The starting design was a 126-residue nanobody that sat against the helices and strands of an IS200/IS605 family transposase from Bacteroidota, mainly through its CDR3 loop. All structures and outcomes here were computational predictions, and none was measured in the laboratory.

Target sequence: MTHCYTQLNLQIVFAVKYRATLIEDNFKHELYGYMAANINNRSHRCLIINGMPDHIHILLQMHPSESLSSLMQIIKGSSSRWINAKYCRQQNFKWQEGYSAFSYSQSQIPVVIRYIQNQEKHHQKQTFLEEHKTILNKFNIPYDPQG

Starting nanobody: EVQLVESGGGVVQPGGSLRLSCAASGFTFSYMNMYWYRQAAGIERELIASIFTDGSANYVKSVKGRFTISRDNSENTMYLQMNSLRAEDTGLYYCAKAKYYILNLPLASSSFVAYWGQGTLVTVSS

Predicted complex (target, then binder):
């Protein structure tokens, strides 16, 4: 195998279906640990997971052994089944289809970590939809309101 | 539910030693950094030591060289070995867990702590 030298830093953002506020404090810490384990066990390196009751931010270093779509299917699929099995049987927890992913240089990582650390403060005045549109604009990604 | 239970505090003479324990439950201990804070009378809680998921540690200047933080992931327990104790080490000692998952970094502020233990009292007096 040719030795690969990579540094693929991604922030990944996705939301609960209908932006329902279903990620409660009583299980979010186990959920973050569960997601981090799935990421790390697949040779990626999870740097931080935080979020609000309606959405999740993950910063990770991606190993090129699998596609982002494959990794996201695992993370979202396994975590929704885990939540439904343990905590949300009455509400049938679902993630919103899709996700956003943003790449960063290594020098930007401390700023991104601070941003993710401060999600509660950040969302005192800003909804997820406003945050998402702001990030898309910063990355010059056209927003499609029809999805 | 997350629970953190400290033990091992007591009264000791200057120069003495104590070993504190923090038993943890309700989360995946091996994937989380853990922290010791202390609180002297009339002062806010201050971070004194961090133990990261890879076993590496970080200390504030006032305890570096005297205190050793460690963890046993099979027992979901963090420890603080305190040697060469001084009067200024007197206070309540708390274990703490952050609001989020993060790989191997100390907490910048106690505002990022999600859960505190009840505290264990350390008194250093002659």
């Amino acid at each position: 195998m040719t030795h690969c030298y990579t540094q693929l830093n991604l922030q990944i953002v996705f939301a609960v279906k209908y932006r329902a506020t279903l990620i409660e404090d009583n299980f979010k810490h186990e959920l973050y640990g569960y997601m981090a384990a799935n990421i790390n066990n697949r040779s990626h390196r999870c740097l931080i997971i935080n979020g609000m009751p309606d959405h999740i931010h993950i910063l990770l270093q991606m190993h090129p052994s699998e596609s982002l779509s494959s990794l996201m299917q695992i993370i979202k699929g396994s975590s929704s089944r885990w939540i439904n099995a343990k905590y949300c049987r009455q509400q049938n927890f679902k993630w919103q289809e899709g996700y956003s992913a943003f790449s960063y240089s290594q020098s930007q990582i401390p700023v991104v970590i601070r941003y993710i650390q401060n999600q509660e403060k950040h969302h005192q005045k800003q909804t997820f939809l406003e945050e998402h549109k702001t990030i898309l604009n910063k990355f010059n990604i056209p927003y499609d309101p029809q999805g | 539910e997350v629970q953190l239970v400290e033990s091992g505090g007591g009264v000791v003479q200057p120069g003495g030693s104590l070993r504190l324990s923090c038993a943890a439950s309700g989360f995946t201990f091996s994937y989380m950094n853990m922290y010791w804070y202390r609180q002297a009378a009339g002062i806010e809680r201050e971070l004194i030591a961090s133990i990261f998921t890879d076993g590496s540690a970080n200390y504030v200047k006032s305890v570096k060289g005297r205190f050793t933080i460690s963890r046993d992931n099979s027992e979901n327990t963090m420890y603080l070995q305190m040697n060469s104790l001084r009067a200024e080490d007197t206070g309540l000692y708390y274990c703490a867990k952050a609001k989020y998952y993060i790989l191997n970094l100390p907490l910048a502020s106690s505002s990022f702590v999600a859960y505190w233990g009840q505290g264990t009292l350390v008194t250093v007096s002659s």

Residues are numbered sequentially along each chain, not by an antibody scheme. In CDR3, Tyr101 and Leu103 made backbone-to-backbone hydrogen bonds with target Ile49 and Leu47, while Ile102 rested on Ile48 of the same strand. Binder Tyr100 lay against target Ile48, Asn50 and Gln117 and hydrogen-bonded to the glutamine. Binder Lys99 formed a salt bridge with target Glu120, and both Lys97 and Lys99 hydrogen-bonded to target His29. From CDR1, Tyr31 touched target Ala37.

The first mutant, A98G with F112D, was favored by the calculation. CDR3 position 98 only grazed target His29 as either alanine or glycine. Binder Phe112 had leaned on target Gln117 and Asn118, whereas aspartate found no lasting partner. Elsewhere, binder Thr28 gained packing and hydrogen bonds with target Glu30, and Lys97 lost its bond to target His29. The loops may have settled more comfortably, though neither edit could be credited alone. This mutant became the current lead.

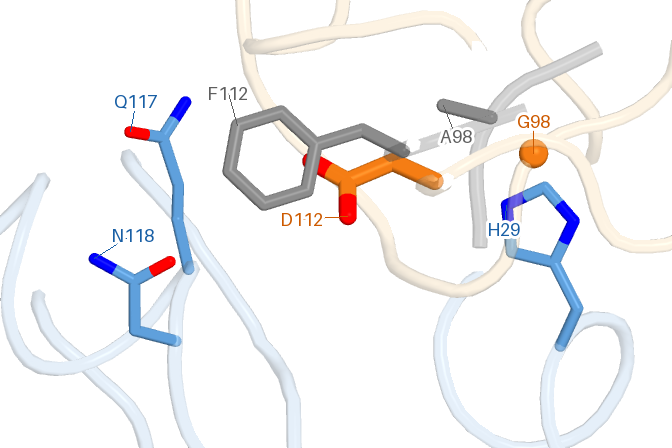
A98G and F112D near target His29, Gln117 and Asn118, with old side chains gray, new ones orange and target residues blue. The close-ups each come from a single predicted structure, whose polar contacts are dashed; some don't hold up in repeat predictions, and the text doesn't count them.

With K99Y and Y100A introduced into that lead, predicted affinity fell sharply. Tyrosine lacked the positive charge that had paired with target Glu120, and alanine lacked the ring that had covered target Ile48, Asn50 and Gln117. The nanobody could no longer be placed reliably, and both edits were dropped.

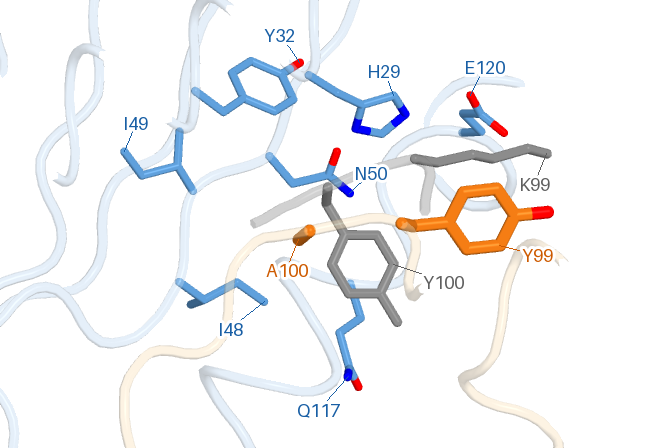
K99Y and Y100A, with target residues including Ile48, Gln117 and Glu120.

The pair G98H and Y100H ranked far worse than the current lead. One histidine added bulk beside target His29, and the other put a smaller, more polar ring where tyrosine had reached target Gln117. Either could have disturbed the loop, but no dependable bound structure emerged to show how.

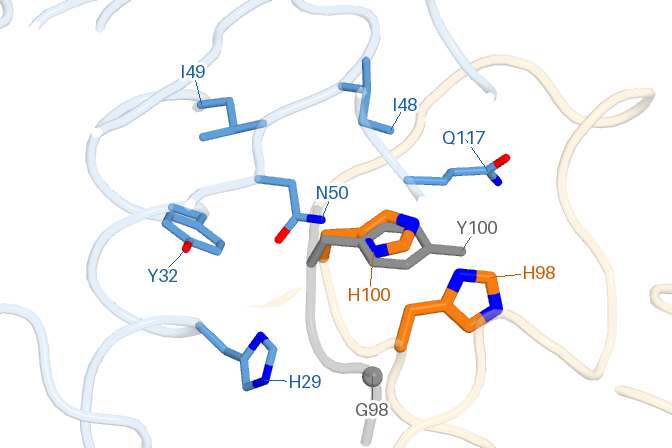
G98H and Y100H beside target His29, Ile48, Asn50 and Gln117.

With Y31L and S111D, computed binding went up. In the lead, binder Tyr31 had lain across Gly33, Tyr34 and Ala37 of a target helix, and leucine kept the glycine and tyrosine contacts. CDR3 position 111 had no persistent contact before or after, and binder Tyr101 lost its packing against target Tyr32. A compact hydrophobic side chain may suit the helix surface exposed by glycine, but the contacts did not clearly explain the gain. Both edits were carried forward.

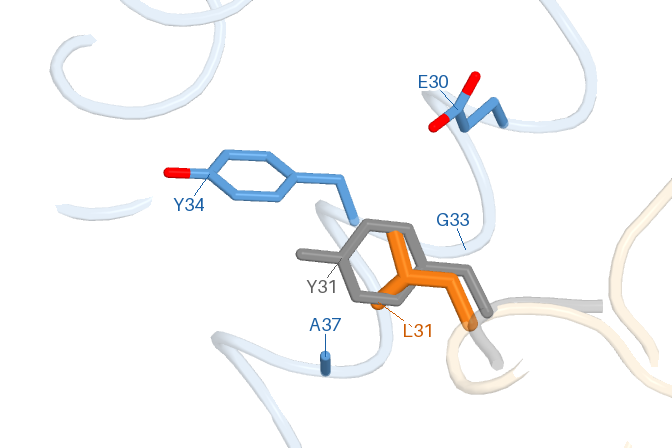
Y31L against target Glu30, Gly33, Tyr34 and Ala37.

Y100G combined with A114V was strongly disfavored. Glycine removed the whole side chain that had met target Ile48, Asn50 and Gln117, and probably loosened CDR3 as well. Valine enlarged a residue that had only brushed target His29. The binding mode became uncertain, with the missing tyrosine the likelier cause.

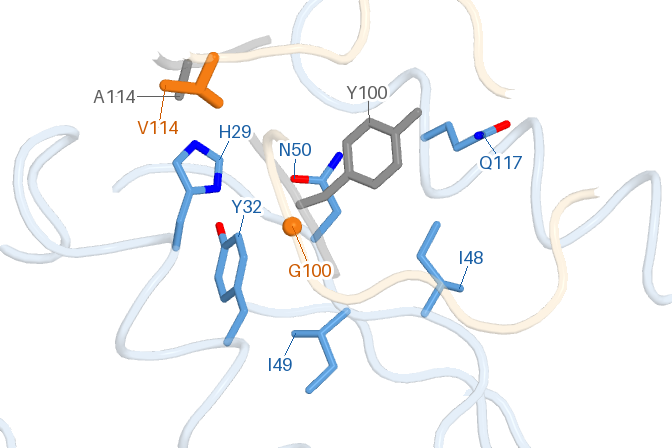
Y100G and A114V, shown with target His29, Ile48, Asn50 and Gln117.

The double leucine mutant, K99L with Y100L, was computed to be highly unfavorable. The nanobody shifted, bringing Leu99 against target Ile48 and Gln117, and Leu100 against target Ile48 and Ile113. Its N-terminus picked up target Asn26 and His29. However, the salt bridge to target Glu120 disappeared, along with hydrogen bonds to target His29, Glu30 and Gln117. New hydrophobic packing apparently could not replace those polar links.

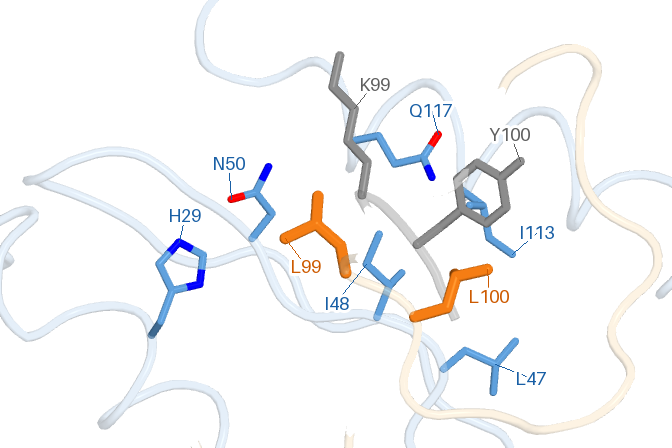
K99L and Y100L near target Ile48, Ile113 and Gln117, with the old binder laid onto the new pose.

For T28E with Y100T, predicted affinity fell steeply. Binder Thr28 had hydrogen-bonded to target Glu30, so a glutamate there risked repulsion between like charges. Threonine at 100 retained a hydroxyl, but on a side chain probably too short to stand in for tyrosine. Without a trustworthy model of the complex, both explanations remained inferences.

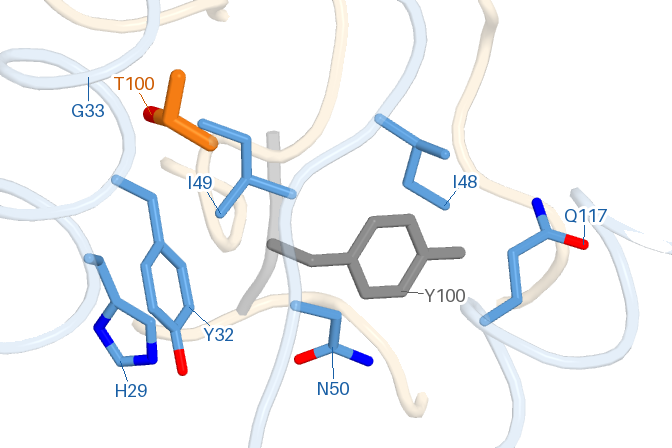
Y100T near target Ile48, Asn50 and Gln117, with the mutant laid onto the earlier design's pose.

A mutant carrying L31F and N104D ranked worse. Phenylalanine kept the contacts with target Gly33 and Tyr34 and also reached Trp82. In CDR3, aspartate turned a glancing contact with target Arg45 into a salt bridge. These added contacts did not account for the decline, although stripping water from charged groups can cost as much as pairing them returns. The current lead was retained.

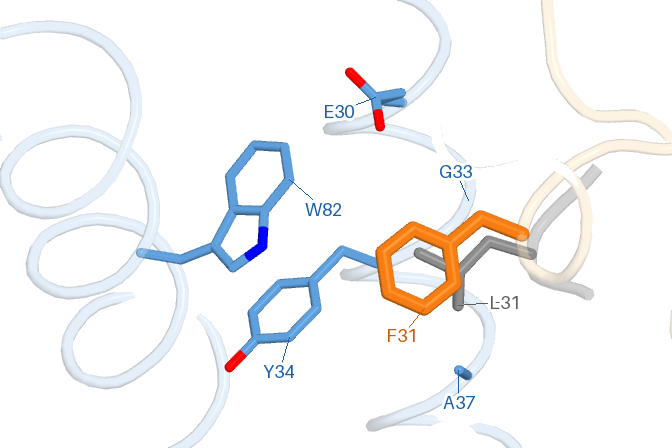
L31F among target Glu30, Gly33, Tyr34, Ala37 and Trp82.

When Y100H was paired with L105I, computed binding went down a long way. Binder Leu105 had rested on target Ile113, but the mutant's placement was too uncertain to tell whether isoleucine could do likewise. Histidine at 100 had now fared badly with two different partners, suggesting that its ring could not reproduce tyrosine's reach and packing.

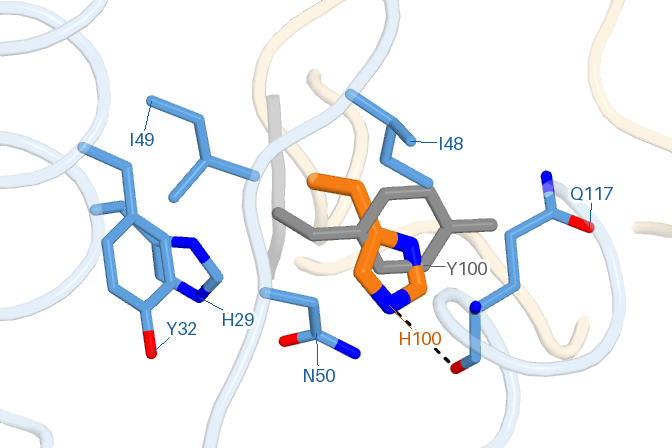
Y100H with target His29, Tyr32, Ile48, Asn50 and Gln117.

L31N with Y101F was disfavored by the calculation. Asparagine at 31 still touched target Gly33 but lost Tyr34. Phenylalanine at 101 preserved the backbone bond to target Ile49 but, lacking a hydroxyl, gave up the hydrogen bond that the lead made to target Asn40. Its ring also traded target Ile48 and Ile49 for Tyr32. Elsewhere, binder Phe27 met target Glu30 and binder Leu105 left target Ile113. Either edit could have caused the loss.

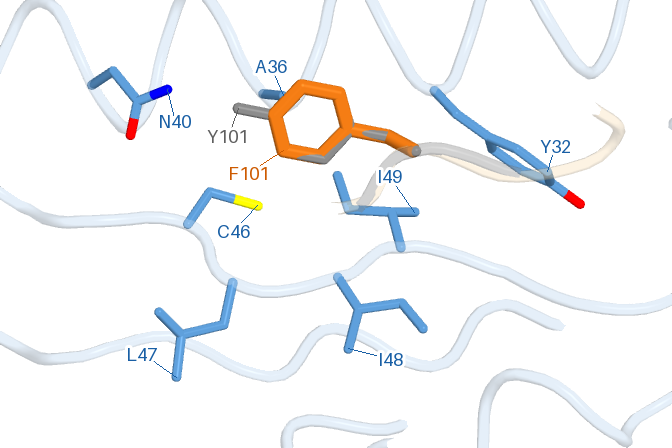
Y101F amid target Tyr32, Ala36, Asn40, Cys46 and Ile49.

N58Y together with L105S was computed to be favorable. Position 58, in CDR2, made no sustained contact as either residue, and serine at 105 gave up the leucine's packing against target Ile113. Binder Tyr101 regained target Tyr32. A small polar residue may have let CDR3 seat better, but the contacts offered no firm explanation. Both edits joined the current lead.

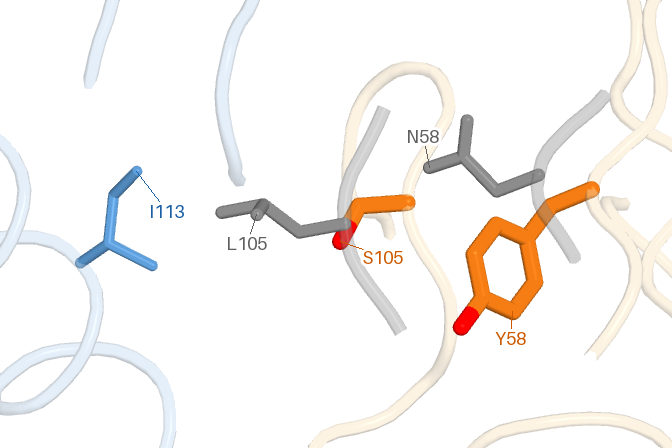
N58Y and L105S, shown with target Ile113.

Against this lead, T28Y with A108H ranked worse. Tyrosine at 28 kept the backbone hydrogen bond to target Glu30 and a bond to Lys86, and added packing on target Trp82 and Lys86. It lost the threonine's other hydrogen bond to Glu30, which may have mattered more than the added surface. Histidine at 108, in CDR3, lost a faint contact with target Gln117 and could also have contributed.

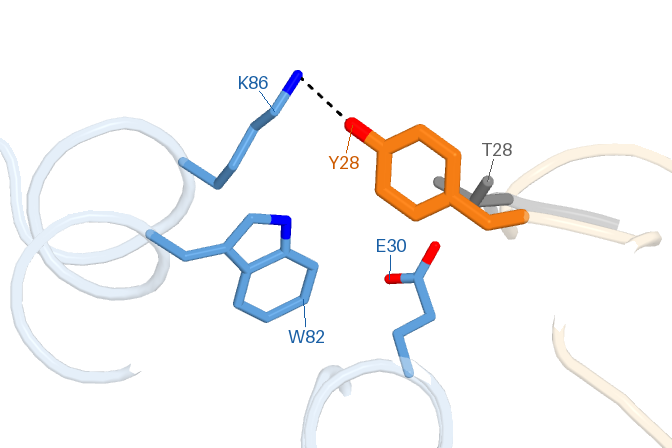
T28Y beside target Glu30, Trp82 and Lys86.

In the mutant bearing T28H and Y100M, predicted affinity fell greatly. Histidine replaced the small hydroxyl-bearing residue that had linked target Glu30 and Lys86. Methionine offered hydrophobic bulk, but neither a flat ring for target Ile48 nor a hydroxyl for target Gln117. No convincing bound arrangement was found.

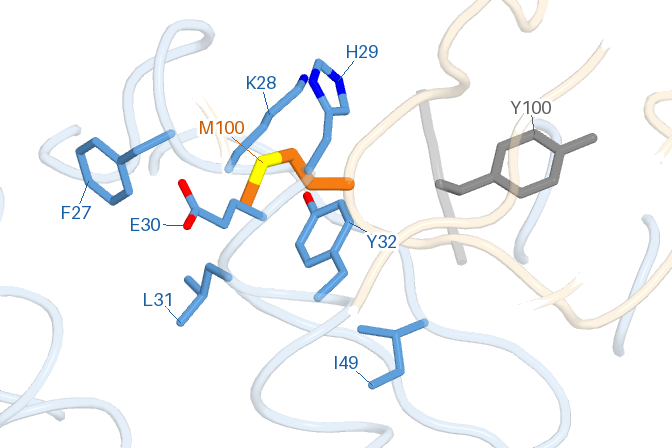
Y100M with target His29, Tyr32 and Ile49, the mutant superimposed on the earlier design's pose.

Y101V and A114H together were strongly disfavored. Binder Tyr101 had spanned a target helix and strand, touching Tyr32, Ala36, Cys46, Ile48 and Ile49 while hydrogen-bonding to Asn40. Valine was probably too short to fill that space, and histidine at 114 may have crowded target His29. The model left the nanobody's position unresolved.

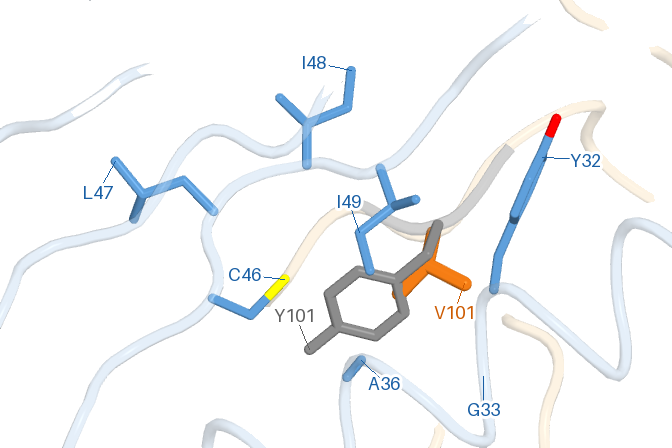
Y101V among target Tyr32, Ala36, Cys46, Ile48 and Ile49.

With L31F and Y100F, computed binding went down sharply. Both phenylalanines kept their predecessors' packing partners: target Gly33 and Tyr34 for position 31, and target Ile48, Asn50 and Gln117 for position 100. The one contact lost was the hydrogen bond to Gln117. L31F had earlier accompanied a milder decline, so the result pointed to the Tyr100 hydroxyl, although no mutant removed that group alone.

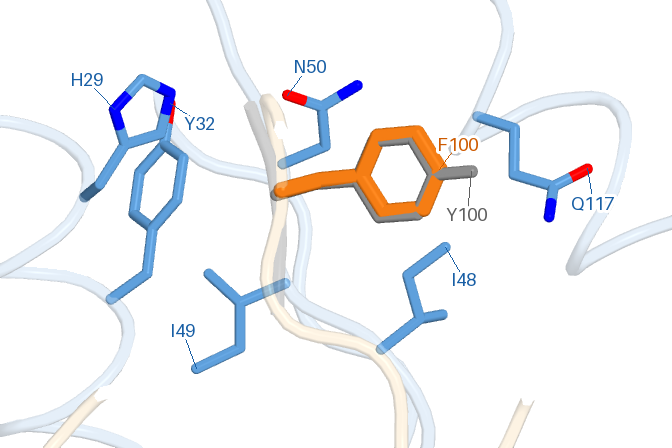
Y100F next to target Ile48, Asn50 and Gln117.

K99Y and Y100A, repeated on the current lead, again ranked far worse. The charge facing target Glu120 and the ring facing target Ile48 and Gln117 were gone, and no reliable placement resulted. The edits adopted in the meantime evidently did not compensate, and the lead stood.

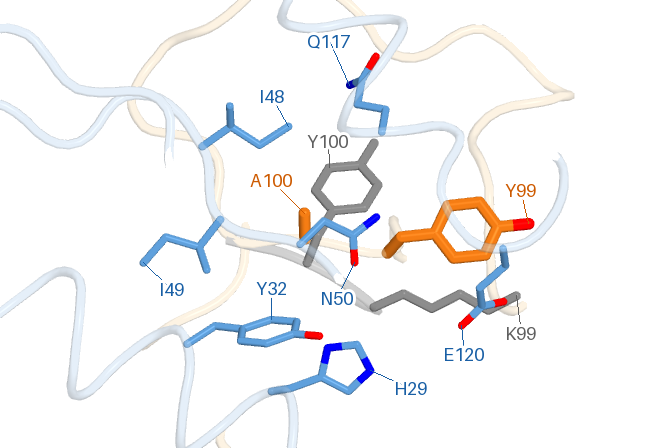
K99Y and Y100A near target His29, Ile48, Gln117 and Glu120.

The best design therefore carried Y31L, N58Y, A98G, L105S, S111D and F112D. It ranked far better than the start, and its interface was predicted with confidence.

Final nanobody: EVQLVESGGGVVQPGGSLRLSCAASGFTFSLMNMYWYRQAAGIERELIASIFTDGSAYYVKSVKGRFTISRDNSENTMYLQMNSLRAEDTGLYYCAKGKYYILNSPLASSDDVAYWGQGTLVTVSS

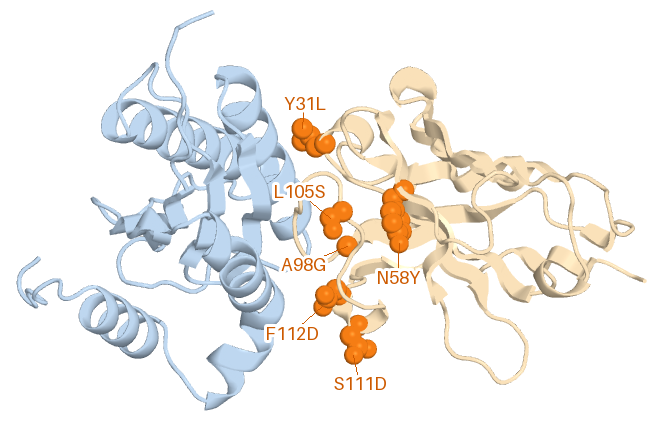
The whole final complex, with the target pale blue, the binder pale orange and side chains that differ from the start as orange spheres.

For this target, the predictions favored a CDR3 that paired its backbone with target Leu47 and Ile49 and presented two tyrosines. Tyr100 supplied a ring for target Ile48 and Asn50 and a hydrogen bond for Gln117, while Tyr101 bridged helix and strand and bonded to target Asn40. Around them, the favored designs kept a positive Lys99 for target Glu120 and hydrophobic Ile102 and Leu103 along the strand, though the latter two were never varied. In CDR1, they kept a small, hydrogen-bonding Thr28 for target Glu30 and Lys86 and adopted a compact Leu31 over target Gly33 and Tyr34.

Because edits came in pairs, these individual preferences were inferred. The changes to avoid were replacing either central tyrosine, even with phenylalanine, and trading hydrogen bonds for extra bulk. Predicted gains came from edits around that core, mostly to smaller or more polar residues.